The target is a reverse transcriptase-like protein from Lacticaseibacillus.

Target sequence: MLKLYTDAATKGNPGPSAAGLLIVDGAHTVERGLALGNMDNHSAEFAAAIAGLKLLVQLGYAGQNVTLISDSQVLIDALGNGYSKHHPAALDQLQTLADAFPMLIPTWQNDHRNKGAHTLALRKLAEIEREDG

Starting minibinder sequence: QSAAVERLLERGEALAEELIARGVLQPSARELLYFIREYKNNPDLYSDEELERAVDNVLYQFRRIRRMFRKRRRGGGEDDEEIERLFRDFFRAA

Modelled complex:
């Protein structure tokens, strides 16, 4: 099954934020870092997941099953419960994007198991800071 | 494996089969049926934690399918009411 790892890095809270996206398709991997703009750390995790699902659609993975992996309990709980008190618009966007996949499985894993996506986010955040400085 | 996990997987299999037979969100219902059958027919391959996560996924996927069904229907009909009752009965006992 296709795996999408997402993580976000934010300097401050709120502050400049970046996403790390890692797609694992058997032996094939796709790695991306992207700027998210200024936001709080939880909003950044939702934005990273949104960007990850958009990337899957852009790469032609619509119609496949996908496991979405994050170390954000807030994100994974919101998806699992279908409800978010603080991020209702982001959740609605995630649910709409998730409809492109016959099965999307939200999965929590601790940060040690999400190092690839975390490193991509940190690397992009460092790039953003150099460009601003 | 607990009898509650077994019962939910059996009830989930029946619901997925019924959705397929009625043409409701067939791609999603088929993938979910395959997922349910994997755990139902191979319980010894999975830890208790893996089975619990599988049950959580089954509940989540039926919530997704129900939401997509509600978005696509254009009004009430006897078939739509029957499908909603199937979801309601499934979640009431879960």
């Amino acid at each position: 099954m296709l795996k999408l790892y997402t993580d976000a890095a934010t300097k401050g809270n709120p502050g400049p934020s970046a996403a790390g996206l890692l797609i694992v398709d058997g032996a094939h991997t796709v790695e991306r870092g992207l700027a998210l703009g200024n936001m709080d750390n939880h909003s950044a995790e939702f934005a990273a997941a949104i960007a990850g699902l958009k990337l899957l659609v852009q790469l032609g993975y619509a119609g496949q099953n996908v496991t979405l992996i994050s170390d954000s309990q807030v994100l994974i709980d919101a998806l699992g419960n279908g409800y978010s008190k603080h991020h209702p618009a982001a959740l609605d966007q995630l649910q709409t994007l998730a409809d492109a996949f016959p099965m999307l499985i939200p999965t929590w894993q601790n940060d040690h198991r999400n190092k690839g996506a975390h490193t991509l986010a940190l690397r992009k955040l460092a790039e953003i800071e150099r460009e601003d400085g | 494996q607990s009898a509650a996990v077994e019962r939910l997987l059996e009830r989930g299999e029946a619901l997925a089969e019924e959705l397929i037979a009625r043409g409701v969100l067939q791609p999603s219902a088929r993938e979910l049926l395959y997922f349910i059958r994997e755990y139902k027919n191979n319980p010894d391959l999975y830890s208790d934690e893996e089975l619990e996560r599988a049950v959580d996924n089954v509940l989540y996927q039926f919530r997704r399918i129900r939401r997509m069904f509600r978005k696509r229907r254009r009004g009430g009909g006897e078939d739509d009411e029957e499908i909603e009752r199937l979801f309601r009965d499934f979640f009431r006992a879960a």

All structures and binding outcomes described here come from computation, and none has been measured.

The first candidate applies Leu32Phe/Phe35Leu to the starting design, and it is predicted to bind far more weakly. Both residues sit on the binder's second helix and originally pack against Met103, on a strand of the target. Exchanging them preserves the hydrophobic composition but moves the aromatic ring a turn along the helix, and the complex can no longer be modelled reliably. Shape may therefore matter here as much as hydrophobicity. The starting design remains the baseline.

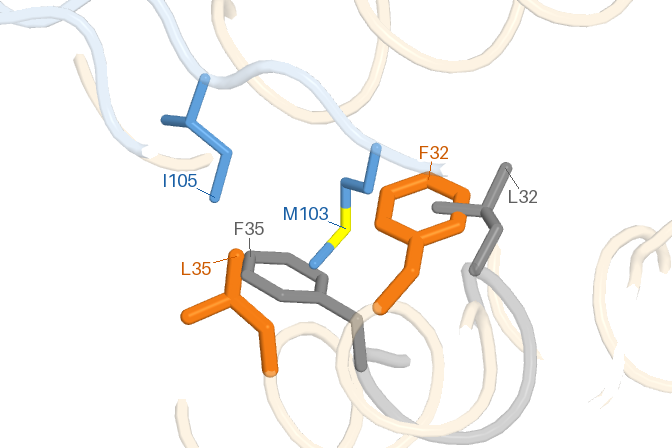
Leu32Phe/Phe35Leu near target Met103 and Ile105, with old side chains in gray, new ones in orange and target residues in blue. Throughout, dashed lines are the polar contacts of just the one model drawn; the description keeps to bonds found in a majority of the models.

With Tyr60Gln/Arg63Asn/Arg67Lys, the modelled interaction gets much weaker. On the baseline's third helix, Tyr60 rests against target Leu79, Gly80 and Pro106, and Arg63 hydrogen-bonds to the backbone of that glycine. Binder Arg67 lies along target Gln95 and forms a salt bridge with target Asp99. The candidate has no dependable pose, so the cause is uncertain, though it gives up both a broad packing surface and the reach of the arginines.

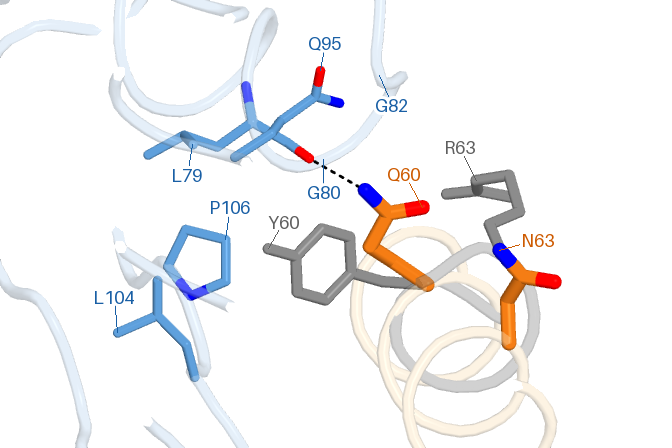
Tyr60Gln/Arg63Asn with target Leu79, Gly80, Gln95 and Pro106.

Glu31Ser/Tyr60Ile is predicted to bind more tightly and becomes the baseline. On the second helix, Ser31 retains the glutamate's hydrogen bond to target Asn65 but not its packing against the target's Asn65, Pro102 and Met103. Binder Ile60 still covers target Gly80 and Pro106 while releasing Leu79, and binder Leu32 comes away from target Met103. Lost contacts do not explain a gain. A compact hydrophobic residue at 60, or one less acid on the binder, may suit this surface better.

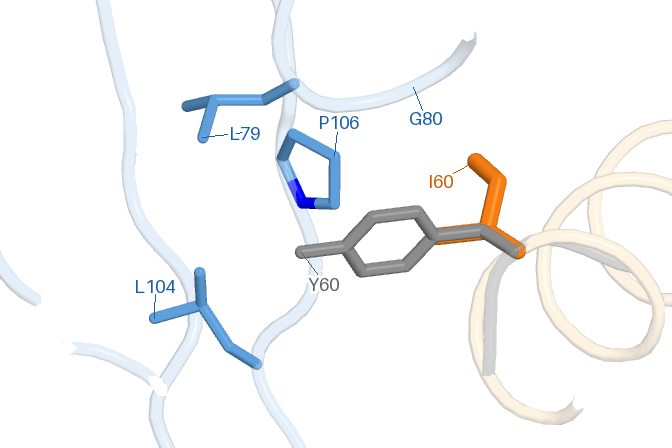
Tyr60Ile with target Leu79, Gly80, Leu104 and Pro106.

Pro27Lys/Phe35Leu/Lys71Trp weakens the modelled interaction sharply and is dropped. In the baseline, binder Pro27 touches Pro102 in a target loop, Phe35 meets target Met103, and Lys71 on the third helix pairs with target Asp99. Tryptophan cannot supply that charge, and no convincing arrangement of the complex emerges. Phe35Leu has now appeared in two large losses, although never on its own.

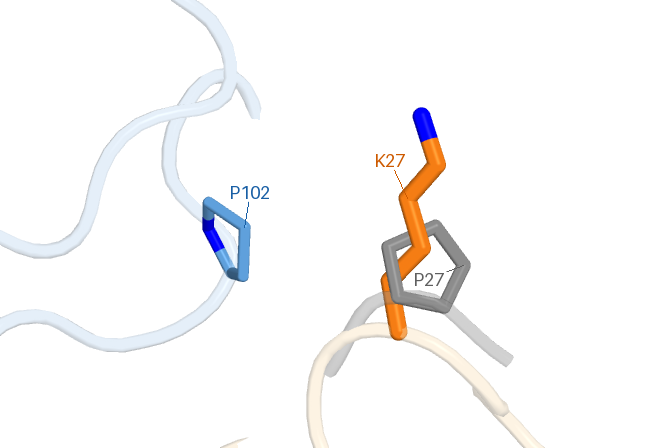
Pro27Lys beside target Pro102.

For Pro27Ala/Leu45Arg/Asp56Glu, predicted binding gets stronger, and all three mutations enter the baseline. Ala27, at the start of the binder's second helix, packs against target Pro102 as the proline did. Binder positions 45, in a loop, and 56, on the third helix, have no lasting contact with the target before or after. The contacts leave the gain unexplained. Alanine and glutamate are good helix formers, so an effect on the binder's own fold is possible.

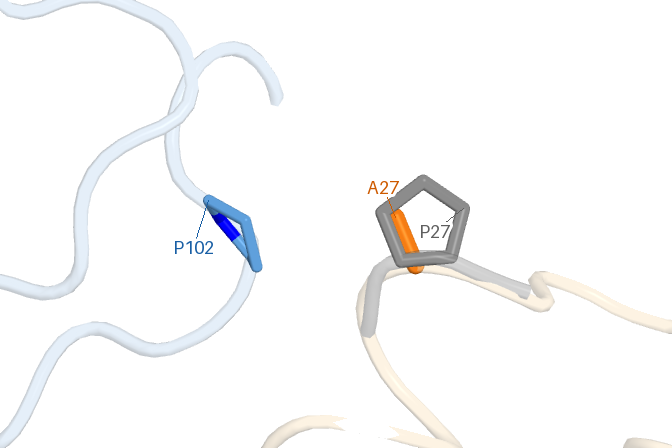
Pro27Ala beside target Pro102.

Ser28Ala/Phe35Met is expected to bind much more weakly, so the baseline stays. Binder Ala28 still touches target Pro102, but it lacks the hydroxyl with which serine hydrogen-bonded to that residue's backbone. Binder Met35 keeps the contact with target Met103, which binder Ser31 now also reaches. The missing hydrogen bond is a plausible cause, but so is replacing a rigid ring with a flexible chain.

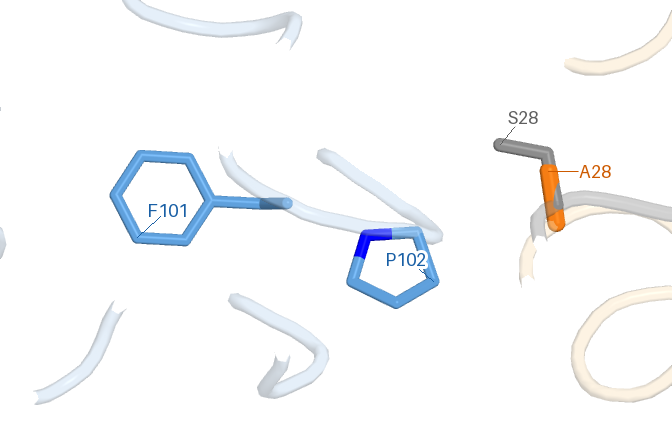
Ser28Ala with target Phe101 and Pro102.

The next candidate, Phe35Tyr/Gln61Lys/Arg64Ser, also loses a great deal of predicted affinity. The baseline's Gln61, on the third helix, packs against target Met103 and hydrogen-bonds to the backbone of target Leu104. A turn further on, binder Arg64 bonds to the backbone of target Ala98, Phe101 and Pro102, where a helix gives way to a loop. Serine is too short to do the same, and tyrosine adds a hydroxyl beside target Met103. With no trustworthy pose, these effects cannot be separated.

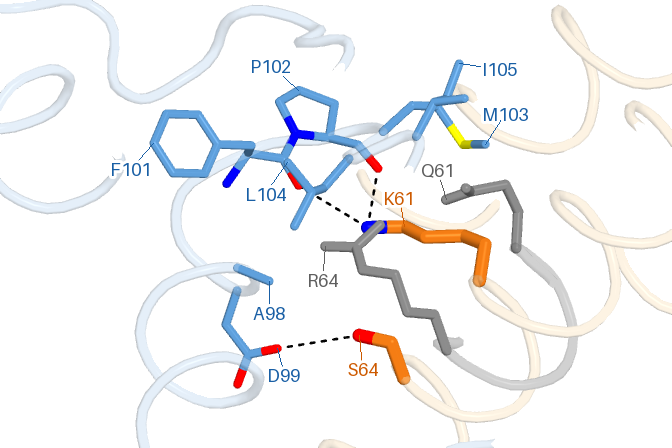
Gln61Lys/Arg64Ser with target Ala98, Phe101, Pro102, Met103 and Leu104.

Under Asn57Tyr/Gln61Met/Arg64Ser, the modelled interaction is far weaker than the baseline's. Binder Asn57, on the third helix, normally lies against target Ile105, and tyrosine brings much more bulk to that spot. Methionine at 61 could offer packing but has no amide to bond with the backbone of target Leu104, while Arg64Ser again removes the arginine's backbone bonds. The binder's placement becomes uncertain, plausibly because these polar anchors are gone.

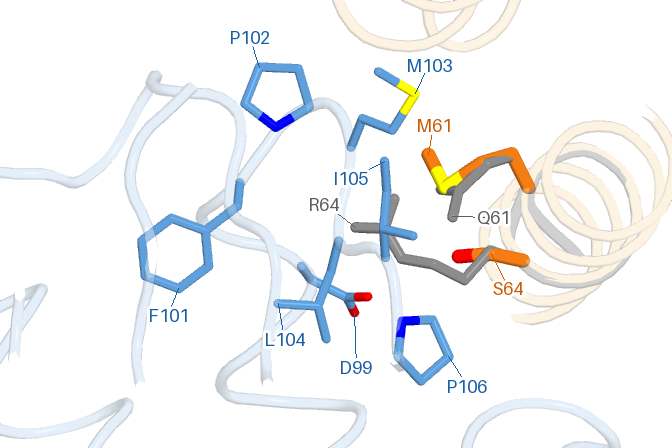
Gln61Met/Arg64Ser laid onto the earlier design's pose, near target Phe101, Pro102, Met103 and Leu104.

Ser31Asp/Ile60Gln/Arg64Thr is likewise predicted to bind far more weakly. It places an acid where the binder hydrogen-bonded to target Asn65, and a polar amide where it covered target Gly80 and Pro106. Threonine, like serine, lacks the length and charge of binder Arg64. No reliable complex results, as in the earlier candidate with glutamine at 60, but the accompanying mutations prevent a verdict on that position.

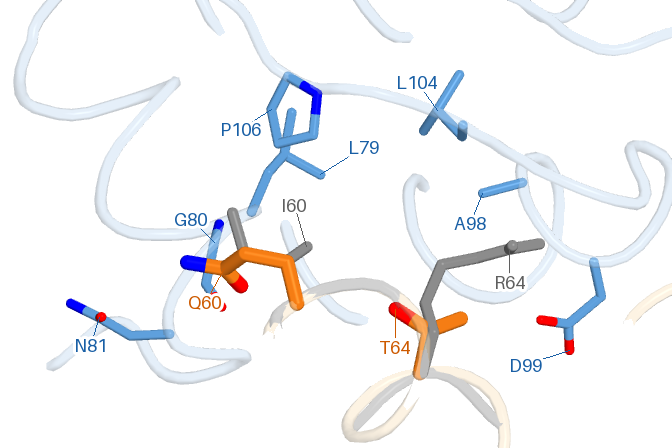
Ile60Gln/Arg64Thr laid onto the earlier design's pose, near target Gly80, Ala98, Leu104 and Pro106.

Ala27Gly/Ser31Asp makes the modelled interaction weaker and is not kept. Without a methyl group, binder Gly27 only grazes target Pro102. Binder Asp31 keeps the hydrogen bond to target Asn65 and adds packing against it and Pro102, while binder Arg64 picks up target Met103. These additions bring no net benefit. Glycine may loosen the helix, or an acid at 31 may be unwelcome, which would fit the earlier gain when glutamate was removed.

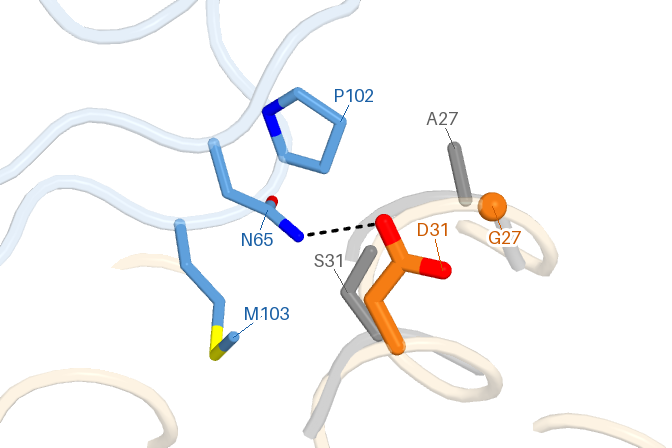
Ala27Gly/Ser31Asp with target Asn65, Pro102 and Met103.

Predicted binding falls steeply with Ala27Tyr/Arg64Tyr/Arg67Tyr. One ring replaces the binder's small side chain beside target Pro102. The others replace the arginines that engage the target's backbone around Ala98 and its side chains at Gln95 and Asp99. The model finds no settled way to dock this candidate. Bulky, neutral rings are probably a poor match for a patch that presents carbonyl and carboxylate oxygens.

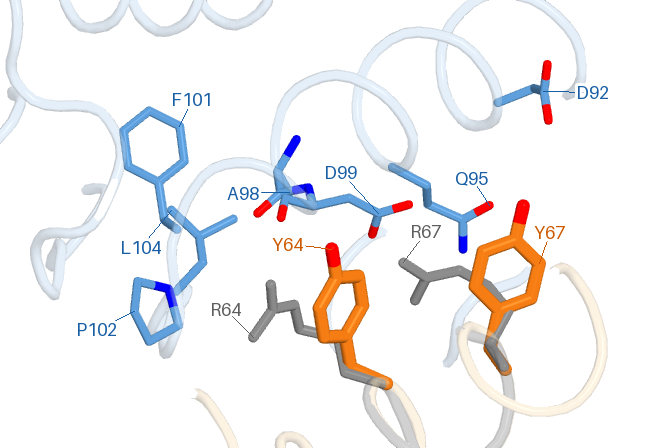
Arg64Tyr/Arg67Tyr laid onto the earlier design's pose, near target Gln95, Ala98, Asp99, Phe101 and Pro102.

Asn57Ile/Arg64Met/Phe69His leaves predicted binding about unchanged, and the baseline is retained. Binder Ile57 packs against target Ile105, now as a hydrophobic partner. Met64 gives up the arginine's backbone bonds and leans on target Pro106, while position 69 on the third helix makes no persistent target contact either way. Elsewhere, binder Arg53 gains a hydrogen bond to the backbone of target Pro106, and Ser31 reaches target Met103. Arg64 is thus replaceable in this combination, perhaps because gains along the strand offset its loss.

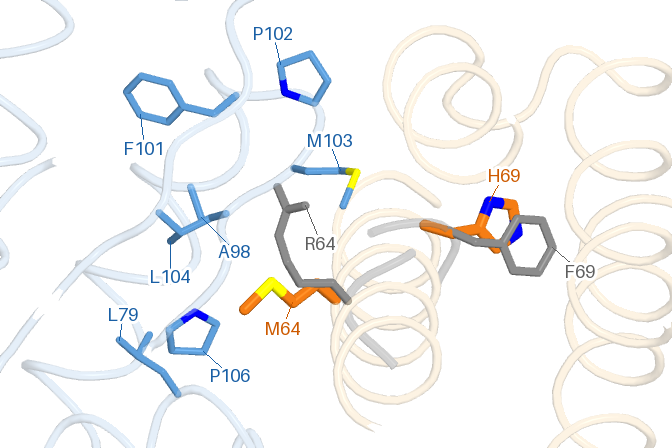
Arg64Met/Phe69His with target Ala98, Phe101, Pro102 and Pro106.

The modelled interaction becomes much weaker with Ser28Phe/Arg63Lys/Arg67Lys. Phenylalanine removes the binder's hydrogen bond to the backbone of target Pro102 and may crowd that loop. Binder Arg63 only brushes target Gly80 in this baseline, so it seems to have less to lose than Arg67, which engages target Gln95 and Asp99. The pose is too uncertain to confirm this, but keeping the positive charges evidently does not rescue the combination.

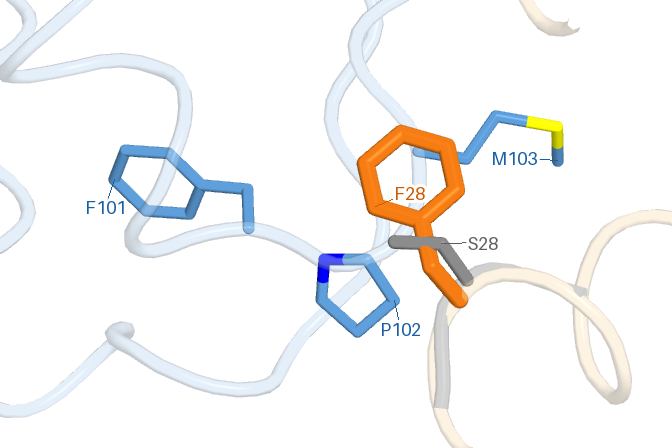
Ser28Phe laid onto the earlier design's pose, near target Phe101, Pro102 and Met103.

Asn57Arg/Ile60Leu/Arg67Lys is predicted to bind much more weakly too. Binder Arg57 still lies against target Ile105, Leu60 still covers target Gly80 and Pro106, and binder Ser31 and Arg64 both gain contact with target Met103. Lys67, however, hydrogen-bonds to target Gln95 and no longer forms the salt bridge with Asp99. That missing ion pair may contribute, as may a charged side chain beside the target's hydrophobic Ile105.

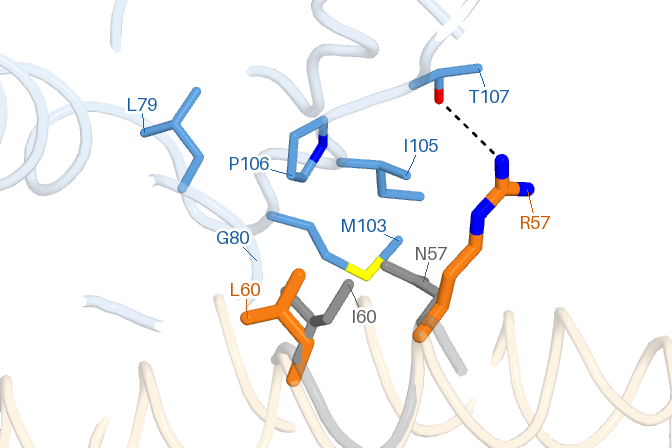
Asn57Arg/Ile60Leu with target Gly80, Ile105 and Pro106.

Ile60Phe/Arg64Met/Arg88Glu brings another large drop in predicted affinity. Binder Phe60 touches target Leu79 as well as Gly80 and Pro106, as the original tyrosine did. Met64 loses the backbone bonds and this time settles against target Gln95, while position 88 on the binder's fourth helix has no stable target contact. Arg64Met was tolerated earlier, so the difference may lie in the ring at 60, the charge reversal at 88, or the absence of Ile57.

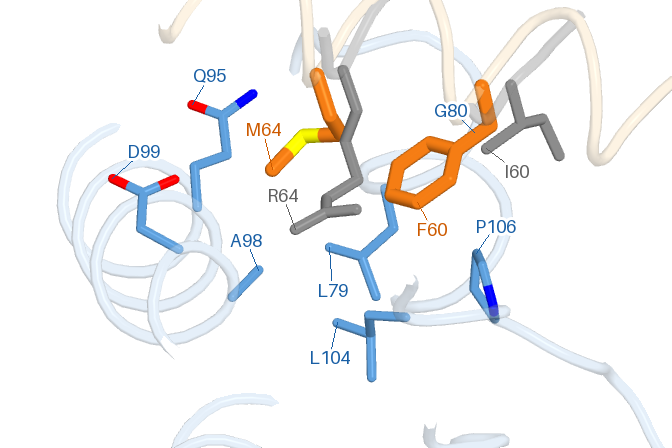
Ile60Phe/Arg64Met with target Leu79, Gly80, Gln95 and Pro106.

With Ser31Lys/Gln61Val/Arg67Glu, expected binding is far weaker. Lysine is much longer than the serine that bonds to target Asn65, and valine cannot reproduce the hydrogen bond from binder Gln61 to the backbone of target Leu104. Glutamate at 67 puts a negative charge where the binder paired with target Asp99. Repulsion is a reasonable inference, although there is no credible pose in which to check it.

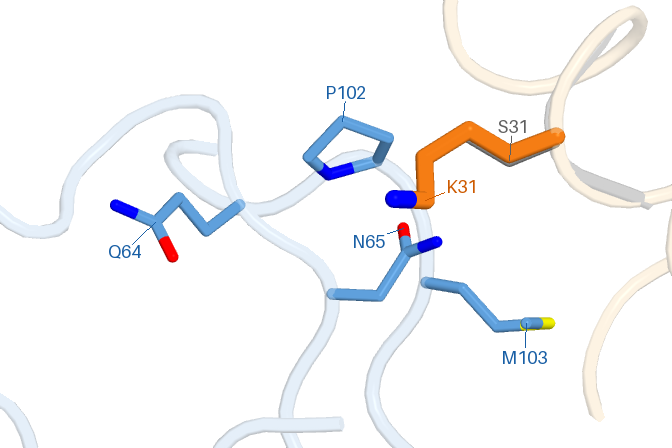
Ser31Lys laid onto the earlier design's pose, near target Asn65, Pro102 and Met103.

Gln61Met/Arg67Phe/Met68Ile greatly weakens the modelled interaction. All three positions are on the binder's third helix, where Met68 packs against target Asp99. The mutations remove the amide that bonds to the backbone of target Leu104 and the arginine that pairs with Asp99. The binder no longer adopts a well-defined position, which suggests that hydrophobic surface is a poor substitute for these polar contacts.

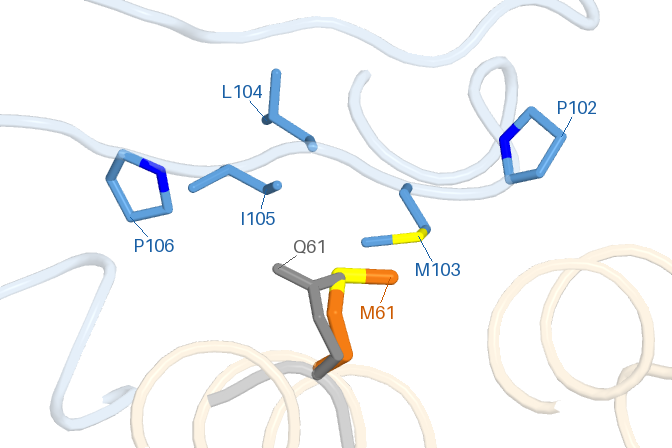
Gln61Met with target Met103, Leu104 and Ile105.

Ala21Arg/Asn57Ile/Met68Arg is predicted to bind more tightly, and it takes over as the baseline. Binder Arg68 keeps the methionine's packing against target Asp99 and adds a salt bridge. Ile57 meets target Ile105, and binder Arg53 hydrogen-bonds to target Thr107 and the backbone of Pro106. Binder Ser31 touches target Met103, while position 21 on the first helix has no regular target contact. Arg53 engages in both candidates carrying Ile57, hinting that isoleucine helps seat this end of the helix, but no mutation can be credited alone.

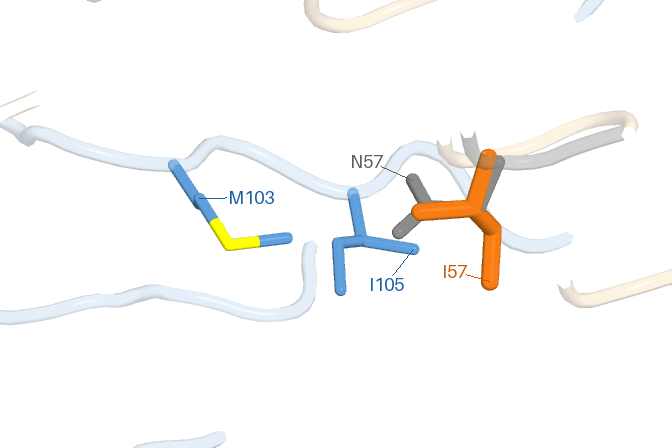
Asn57Ile with target Met103 and Ile105.

Against this baseline, the modelled interaction gets weaker with Ala27Gln/Phe35Ile/Arg68Lys, which is not adopted. Binder Gln27 packs against target Pro102, which alanine now scarcely reached, and hydrogen-bonds to the backbone of target Gly63. Binder Ile35 stays on target Met103, joined by Leu32. Lys68 still touches target Asp99 but trades the salt bridge for a backbone hydrogen bond. Losing that ion pair, or the ring at 35, may outweigh the new contacts.

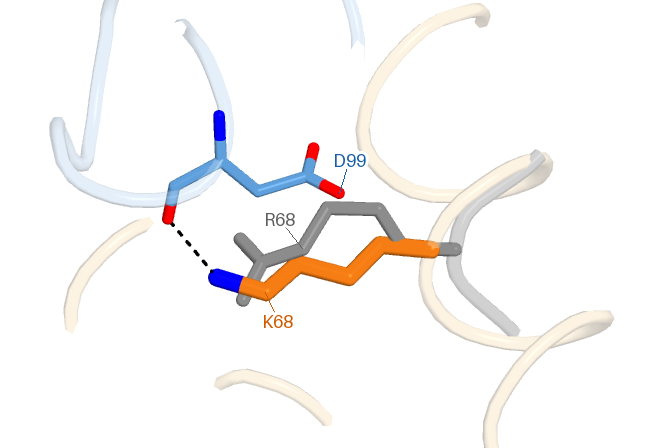
Arg68Lys beside target Asp99.

The best design overall carries Ala21Arg/Pro27Ala/Glu31Ser/Leu45Arg/Asp56Glu/Asn57Ile/Tyr60Ile/Met68Arg. It is predicted to bind far more tightly than the starting design, with a confidently modelled interface.

Final minibinder sequence: QSAAVERLLERGEALAEELIRRGVLQASARSLLYFIREYKNNPDRYSDEELERAVEIVLIQFRRIRRRFRKRRRGGGEDDEEIERLFRDFFRAA

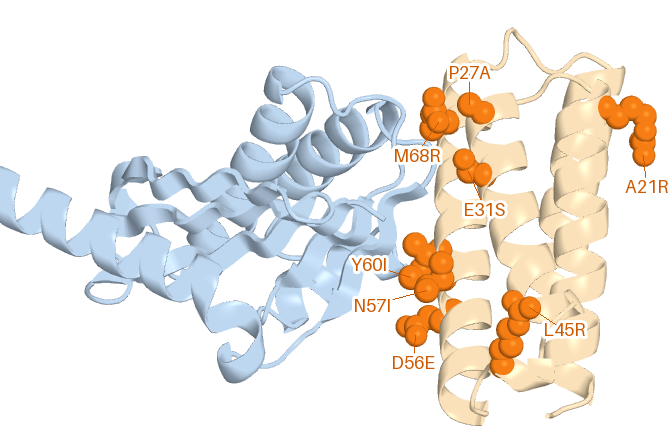
The whole final complex, with the target in pale blue, the binder in pale orange and side chains that differ from the start as orange spheres.

The predictions favor a binder that combines close hydrophobic packing along the target's Met103 to Pro106 strand with hydrogen bonds to the exposed backbone. Binder Phe35 covers target Met103, with a small Ser31 nearby, Ile57 meets target Ile105, and Ile60 covers target Gly80 and Pro106. For the backbone bonds, the preferred residues are Ser28 at target Pro102, Gln61 at Leu104, and Arg64 at Ala98, Phe101 and Pro102. Binder Arg53 extends the interface to target Pro106 and Thr107, and Arg63 bonds to target Gly80.

Around target Asp99, the predictions favor long, positively charged side chains. In the final design, binder Arg68 and Lys71 form the salt bridges, while Arg67 packs against target Gln95. Lysine appears to be an imperfect substitute for arginine, since it fails to keep the salt bridge wherever its contacts can be modelled at 67 or 68.

The predictions disfavor replacing binder Ser28, Phe35, Gln61 or Arg67, as every candidate that does so fares worse. They also argue against an acid at 31 or 67, glutamine or an aromatic ring at 60, and a short side chain at 64. Every candidate combines mutations, so these preferences are inferred from patterns, and added contacts alone are an unreliable guide to tighter predicted binding.